This tutorial follows a small two-helix binder for PerR, a peroxide stress regulator of the FUR family, here from Streptococcus. The structures and every claim about binding come from computation, not from a laboratory test, so whether any of these designs really binds is unknown.

The target sequence is: MEKDRMALEAYETVLEHLRSKHIRITETRKAIIRYMIATKSHPSAEMIYEDLLPDFPSMSLATVYNNLKVLVDEGFVTELKLCNYSTTYYDFLGHHEVHIACEKCGKITDFLDGDLRDMYQEASQQTGYKVTRSQVMLYGLCPDCQAKERG

The starting binder, 78 residues long, is: GLTLYQRYVRLADEYEPAFDAYDTDDLDSFAYTADSGGDDDDLRAAAELLEDFARRVDDEELAEALRELAEVFRARIN

Structure prediction before any mutation:
């Protein structure tokens, strides 16, 4: 109930914003917005495309990329680029500032206790900068890949 | 002046029944991207889809508007 209500409010907020910017609301755009709000993973464009293709068989992968670009440009989605991967992953804003990526399989997991406020304060004190945002990506080996390594 | 995407949206609003009857998802997405930092391939894709759409409509005023918009997109290609 509460989770469903919050998801609906987020969806309507995105739609209201896009309409205010005179951005057309197509059926695939609505589907991608719902997908991004509902997912608990950090999908790539290819993952979104594969998951939505049964419902939208004529949709191109380019349309998925371009819709993600709309959401990034309008401030609803953040690109997560891993240093050892060419694939871009996407996160719906307002969830987490800290992520951890598996170097073997590319799985991205949220680090729930990711408040780095002390680090931001120290950086500001040492440099004189006003810190306005951060993006932190940790790298390691996920439990599934650890299990495969141990055999 | 209007951006490329704003010109596309204005045309879609004016001819809503024709745009609703046509699968415009790819066209909309390329029209948006071409205007917001896309490359020449995005501009070319949007222009090609506008030209294809123009060949399929019965309304000659709309067909000419689609071809004119396609020319504007192509004029932006380097």
């Amino acid at each position: 109930m509460e989770k469903d209500r919050m998801a609906l409010e987020a969806y309507e907020t995105v739609l209201e914003h896009l309409r205010s910017k005179h951005i057309r609301i197509t059926e695939t755009r609505k589907a991608i917005i719902r997908y991004m709000i509902a997912t608990k993973s950090h999908p790539s464009a290819e993952m979104i495309y594969e998951d939505l293709l049964p419902d939208f068989p004529s949709m191109s992968l380019a349309t998925v990329y371009n819709n993600l670009k709309v959401l990034v440009d309008e401030g609803f989605v953040t690109e997560l680029k891993l240093c050892n991967y060419s694939t871009t992953y996407y996160d719906f804003l307002g969830h987490h500032e800290v992520h951890i990526a598996c170097e073997k399989c590319g799985k991205i997991t949220d680090f729930l206790d990711g408040d780095l406020r002390d680090m931001y304060q120290e950086a500001s004190q040492q440099t004189g900068y006003k810190v306005t945002r951060s993006q932190v990506m940790l790298y390691g080996l996920c439990p599934d890949c650890q299990a495969k390594e141990r055999g | 002046g209007l951006t490329l995407y704003q010109r596309y949206v204005r045309l879609a609003d004016e001819y809503e029944p024709a745009f609703d009857a046509y699968d415009t998802d790819d066209l909309d997405s390329f029209a948006y991207t071409a205007d917001s930092g896309g490359d020449d391939d995005d501009l070319r894709a949007a222009a090609e889809l506008l030209e294809d759409f123009a060949r399929r409509v019965d309304d000659e005023e709309l067909a000419e508007a689609l071809r004119e918009l396609a020319e504007v997109f192509r004029a932006r290609i380097n």

In the starting model, the binder lays two helices and the loop between them on the target. From helix 1, Y5 rests against the target's I23 and hydrogen-bonds to the backbone of R24, while Y8, V9 and A12 gather around R24. In the loop, D23 and T24 bond to S58 and R24. Helix 2 brings D25 and D26 to T28, S60 and T63, and D28 to the positive R24 and R29. Further along, S29, F30, Y32, T33 and S36 meet the target's helical residues A62, N66, K69, V70 and D73. At each step below, a change is made to the working design, which is replaced only when a variant is predicted to do better.

Q: The first step is Y5G. Y5, on helix 1, lies against I23 and bonds to the backbone of R24; glycine has no side chain to do either. What verdict would you give Y5G for binding the target?

A: Unfavourable; predicted binding goes down, and the working design stays as it is. The model cannot settle on how the variant sits, so there are no new contacts to read. The likely reason is the loss of both the aromatic ring and its polar hydroxyl.

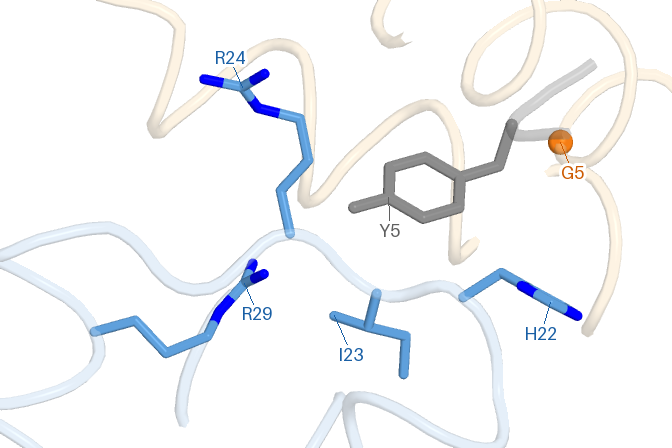
Close-up of Y5G with the target's H22, I23, R24 and R29 in blue, the old side chain in gray and the new one in orange. Each close-up shows one of several predicted models, with close polar atoms joined by dashes; only those that persist from model to model count as bonds in the text.

Q: Three changes now arrive together: F19W, D26S and Y32R. F19 only grazes R24, D26 bonds to S60 and T63, and Y32 lies against I23 and V70 while bonding to D73. Does the triple variant hold on to the target more tightly?

A: Seemingly not; its grip is predicted to loosen, and none of the three is kept. The placement is again uncertain. Y32R gives up an aromatic ring that touches nonpolar residues, which may hurt, but nothing here separates its effect from the other two.

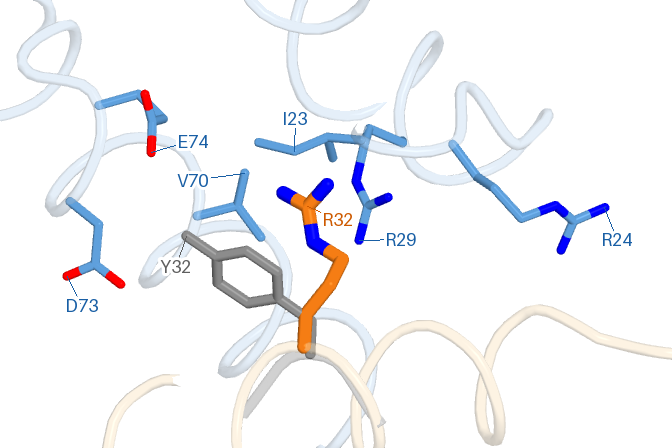
Close-up of Y32R, laid onto the earlier design's pose, with the target's I23, R24, R29, V70, D73 and E74.

Q: Next is T33V, on helix 2. T33 bonds to N66 and rests against N66 and K69. Valine is of similar size but cannot make that hydrogen bond. For binding to the target, is the T33V variant an upgrade or a downgrade?

A: An upgrade, and a large one by prediction, so V33 joins the working design. It still lies against N66 and K69. Elsewhere D25 gains a bond to the backbone of T28, while D23 and D26 lose their bonds to S58 and S60, and D28 no longer rests against R24. Perhaps a nonpolar side chain simply suits this packed spot better than a polar one.

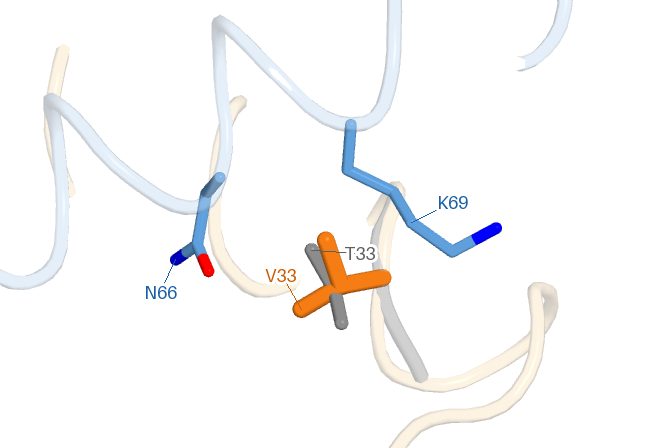
Close-up of T33V with the target's N66 and K69.

Q: D25M comes next, at the start of helix 2. D25 touches T28 and bonds to its backbone; methionine is longer, uncharged and nonpolar. My supervisor asked me to check this, so I would be grateful for your help: is the D25M version a better binder than the working design?

A: No, it's predicted to be the poorer binder, and D25 stays. M25 reaches both T28 and F56, and D23 and D26 regain bonds to S58 and S60, yet the bond from position 25 is gone. A nonpolar side chain cannot replace it, which is probably the cost.

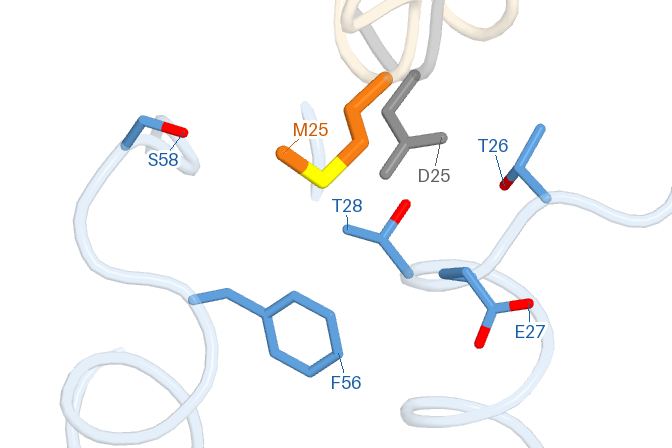
Close-up of D25M with the target's T26, E27, T28, F56 and S58.

Q: Now D28Y, one helical turn further on. D28 forms salt bridges with R24 and R29 and rests against T26. Would you expect the D28Y variant to be predicted a weaker binder than the working design?

A: Yes, the prediction is for much weaker binding, and D28 stays. The model gives no trustworthy placement for the tyrosine. The likely reason is charge: tyrosine is neutral, so it cannot pair with the two arginines as aspartate does.

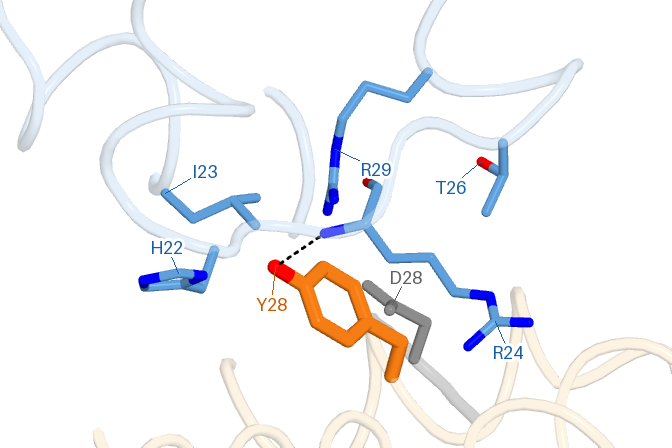
Close-up of D28Y with the target's H22, I23, R24, T26 and R29.

Q: D20F sits near the end of helix 1, where D20 has no lasting contact with the target. The change swaps a small negative side chain for a large aromatic one. What verdict would you give it?

A: Strongly unfavourable; predicted binding goes down a great deal, and D20 stays. The variant's position is too uncertain to interpret, and the contacts of the working design do not explain so large a drop.

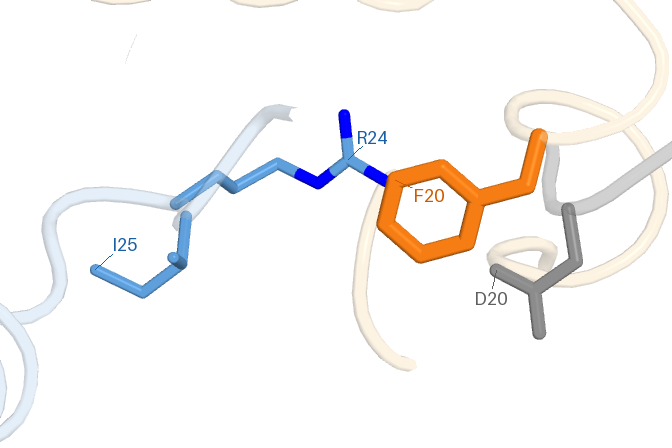
Close-up of D20F, laid onto the earlier design's pose, with the target's R24 and I25.

Q: G37T is on helix 2, past S36. G37 makes no lasting contact with the target. Does the G37T variant hold on more tightly?

A: Seemingly yes; binding is predicted to improve, and T37 joins the working design. The threonine itself only brushes K69. Other residues shift: D20 forms a salt bridge with R24, D25 touches T26 and Y32 bonds to E74, while S29 leaves T63 and the backbone of S36 loses its bond to K69. The contact at 37 is too slight to explain the gain.

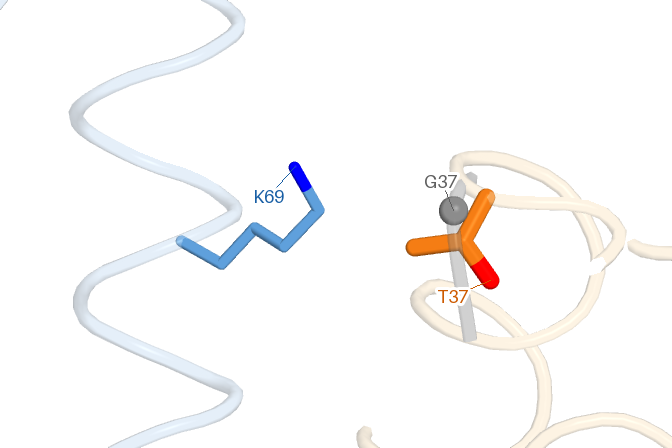
Close-up of G37T with the target's K69.

Q: The next step is S29D. S29, in the middle of the helix 2 contact, bonds to N66 and lies against it. Aspartate is a little larger and carries a negative charge. Is this variant an upgrade or a downgrade?

A: A downgrade, and a large one by prediction; S29 stays. No reliable placement emerges. It may be that this close contact has no room for the extra size and charge.

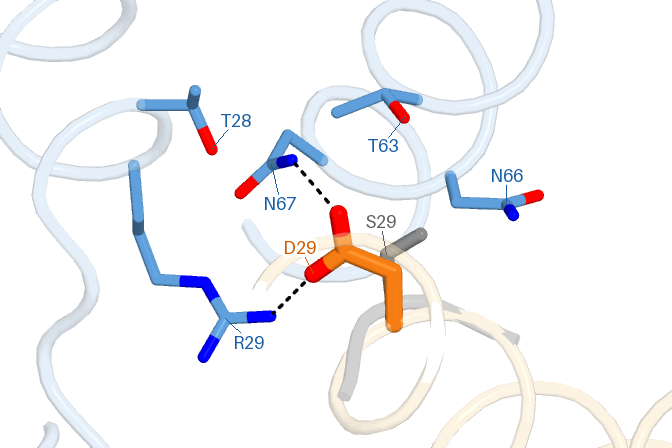
Close-up of S29D with the target's T28, R29, T63, N66 and N67.

Q: A12Y puts a large aromatic residue on helix 1, where the small A12 rests against R24. Is the A12Y version a better binder than the working design?

A: No, it's predicted to be a poorer binder, and A12 stays. Y12 still lies against R24, and D28 now does too, but V9 loses its contact with R24, D20 its salt bridge there, and Y32 its bond to D73. The bulk of tyrosine probably crowds its neighbours.

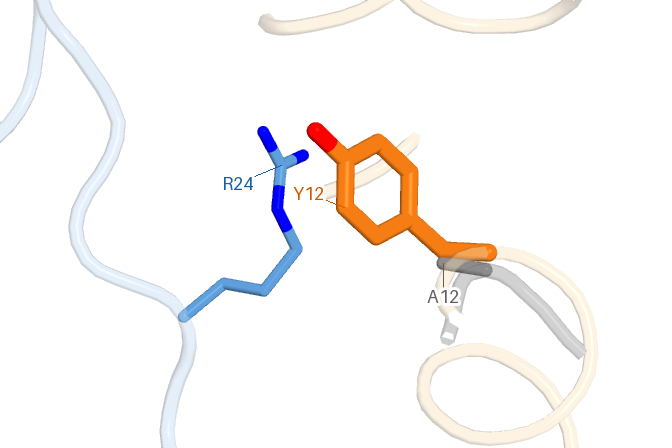
Close-up of A12Y with the target's R24.

Q: F30I keeps position 30 of helix 2 nonpolar but removes the ring. F30 rests against A62. Would you expect the predicted binding to fall below the working design's?

A: Yes, much weaker binding is predicted, and F30 stays. I30 merely grazes N66. Y8 gains a bond to R24 and D28 touches it, but D20 loses its salt bridge, S29 its bond to N66 and Y32 its bond to D73. Isoleucine is smaller than phenylalanine and not aromatic, so it probably fills the site less well.

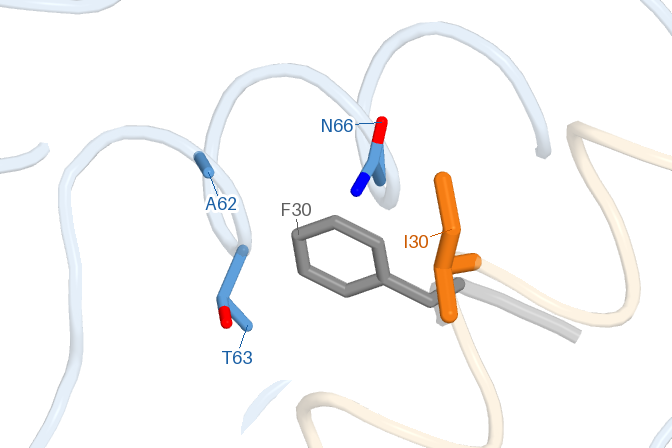
Close-up of F30I with the target's A62, T63 and N66.

Q: Y8H is on the helix 1 side, where Y8 now has only a light touch on R24. What verdict would you give Y8H?

A: Neutral; predicted binding is flat, and the working design keeps Y8. H8 has no lasting contact. E16 gains a salt bridge with R24 and Y22 settles against T28 and F56, while D20 loses its salt bridge and Y32 its bond to D73. With so little contact at 8 to begin with, a small effect is unsurprising.

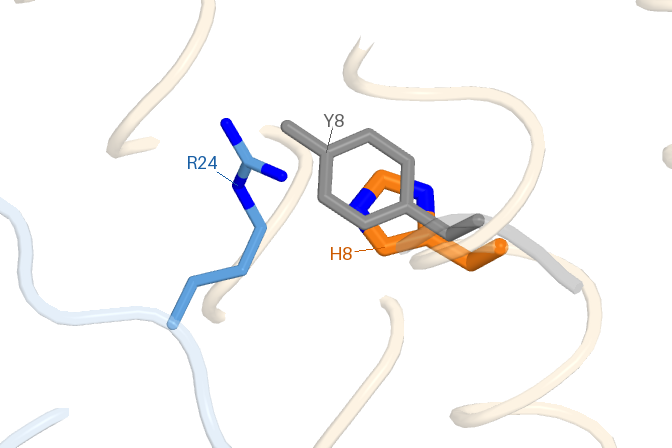
Close-up of Y8H with the target's R24.

Q: Y5F returns to position 5 and removes only the hydroxyl. Y5 touches I23 and bonds to the backbone of R24. Does the Y5F variant hold on more tightly?

A: Seemingly not; its grip is predicted to loosen greatly, and Y5 stays. F5 keeps the contact with I23 but loses the bond. V9 moves from R24 to H22, A12 leaves R24 and D25 loses its bond to the backbone of T28, though T24 and D26 gain contacts with R24 and T63. The ring alone seems not to be enough; the polar hydroxyl probably matters as well.

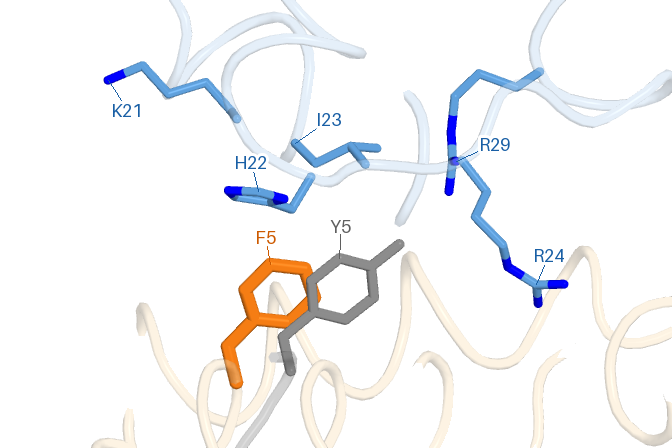
Close-up of Y5F with the target's K21, H22, I23, R24 and R29.

Q: Another trio: Y5V, D26E and S36P. Y5 has the contacts just described, D26 bonds to T63 and S36 bonds to D73. Is the triple variant an upgrade or a downgrade?

A: A large downgrade, by prediction, and all three are dropped. The model offers no dependable placement. Valine has neither the ring nor the hydroxyl of Y5, which may contribute, but the trio cannot show how much each change costs.

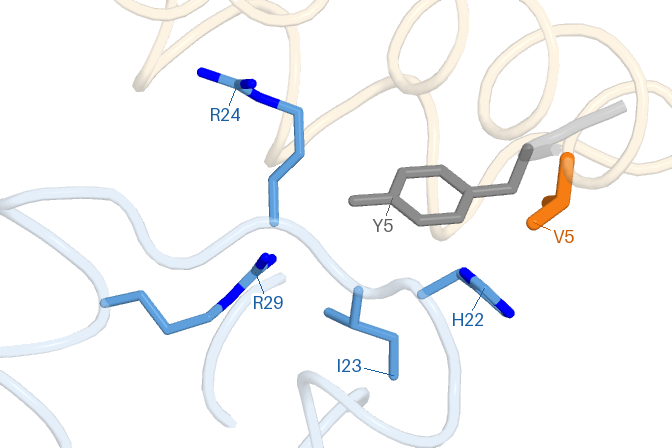
Close-up of Y5V with the target's H22, I23, R24 and R29.

Q: F30R tests position 30 again, this time with a long, positively charged side chain in place of the ring that rests against A62. Is the F30R version the better binder?

A: No, it's predicted to be a much poorer one, and F30 stays. R30 only skims A62 and N66. D25 gains a bond to T26, but S29 and Y32 lose theirs to N66 and D73. A charged side chain probably makes a poor substitute for an aromatic one against alanine.

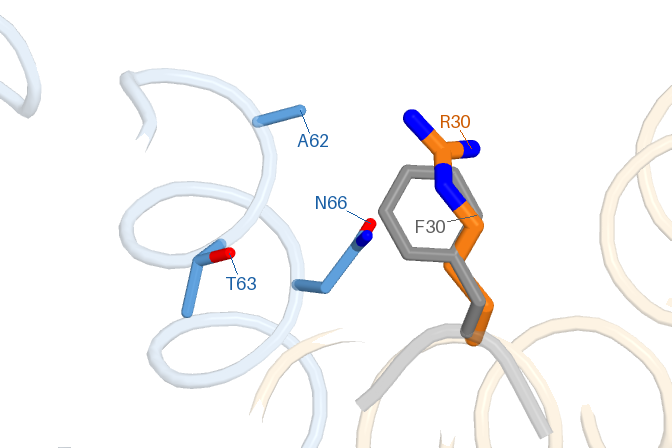
Close-up of F30R with the target's A62, T63 and N66.

Q: D23N is in the loop between the helices, where D23 lightly touches S58. The change keeps the size similar and removes a negative charge. Would you expect this variant to be predicted a weaker binder than the working design?

A: No; better binding is predicted, and N23 joins the working design. Its light touch on S58 is the same as before, so the contacts do not explain the gain.

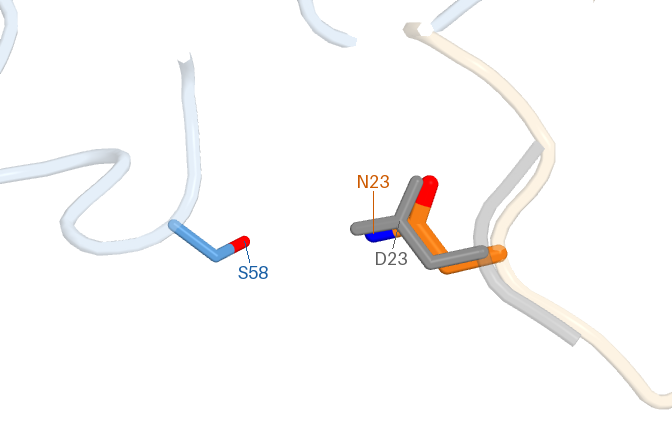
Close-up of D23N with the target's S58.

Q: Three conservative changes come together: T3S, D13E and D26E. T3 has no lasting contact, D13 forms a salt bridge with R24, and D26 bonds to T63. What verdict would you give the set?

A: Favourable; predicted binding goes up, and all three join the working design. S3 and E13 make no lasting contact, so the salt bridge from 13 is lost, while E26 bonds to S60 instead of T63. Q6 gains bonds to the backbones of K21 and H22. Which change deserves the credit is unknown.

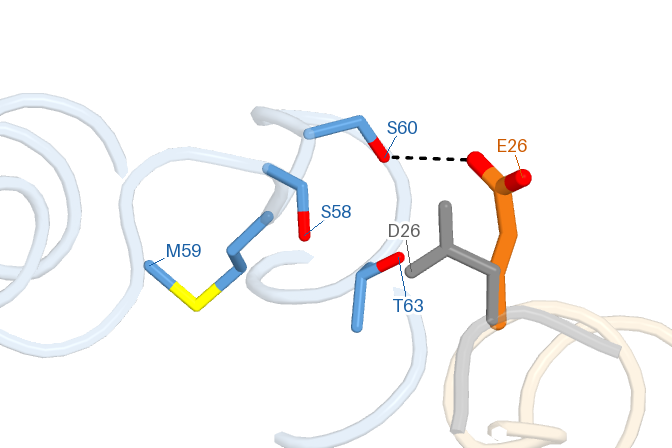
Close-up of D26E with the target's S58, M59, S60 and T63.

Q: V33D revisits position 33, where V33 lies against N66 and K69. Aspartate brings a negative charge close to a lysine. Does the V33D variant hold on more tightly?

A: Seemingly not; its grip is predicted to loosen greatly, and V33 stays. No firm placement results. The nearby lysine might have favoured a negative charge, but the charge probably costs more in this packed spot than it gains.

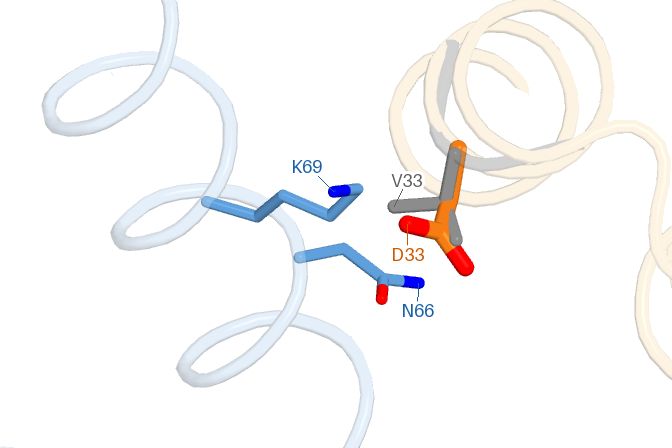
Close-up of V33D with the target's N66 and K69.

The best design by prediction is therefore the one carrying T3S, D13E, D23N, D26E, T33V and G37T, expected to bind far better than the start: GLSLYQRYVRLAEEYEPAFDAYNTDELDSFAYVADSTGDDDDLRAAAELLEDFARRVDDEELAEALRELAEVFRARIN

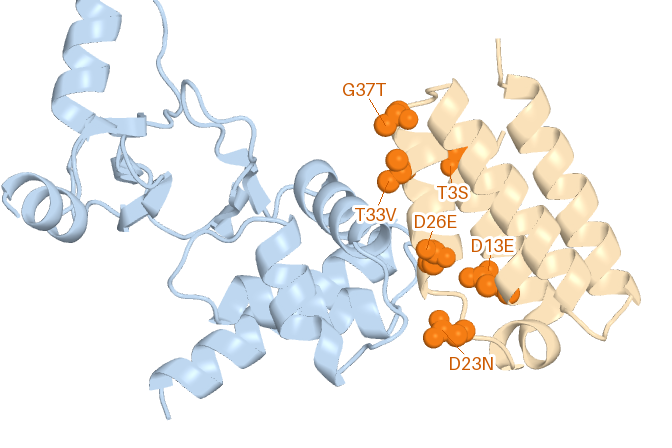
The whole final complex, with the target in pale blue, the binder in pale orange and the side chains that differ from the start as orange spheres.

So what does this target want from a binder? The predictions favor a tyrosine at 5, with its ring against I23 and its hydroxyl available to the backbone of R24; glycine and phenylalanine both fare worse there, and valine fails within a trio. Around the positive R24 and R29, they favor keeping the negative D28. D25 is better than methionine beside T28, and A12 is better left small.

Against the target's helical stretch from A62 to D73, the predictions favor a small polar serine at 29, an aromatic phenylalanine at 30 and a compact nonpolar valine at 33, where threonine is predicted to be worse and aspartate much worse. Y32 touches I23, V70 and D73 in the final model, but its only replacement, arginine, was tried alongside other changes, so its importance is likely rather than shown. Position 26 is also unsettled: glutamate appears in one losing trio and one winning trio.

Things to avoid are bulk at 12, added charge at 29, 30 or 33, and the loss of charge at 28. Phenylalanine at 20 is also best avoided, though the contacts do not say why. Position 8 tolerates histidine in the predictions, and the predicted gains from N23 and T37 remain useful but unexplained.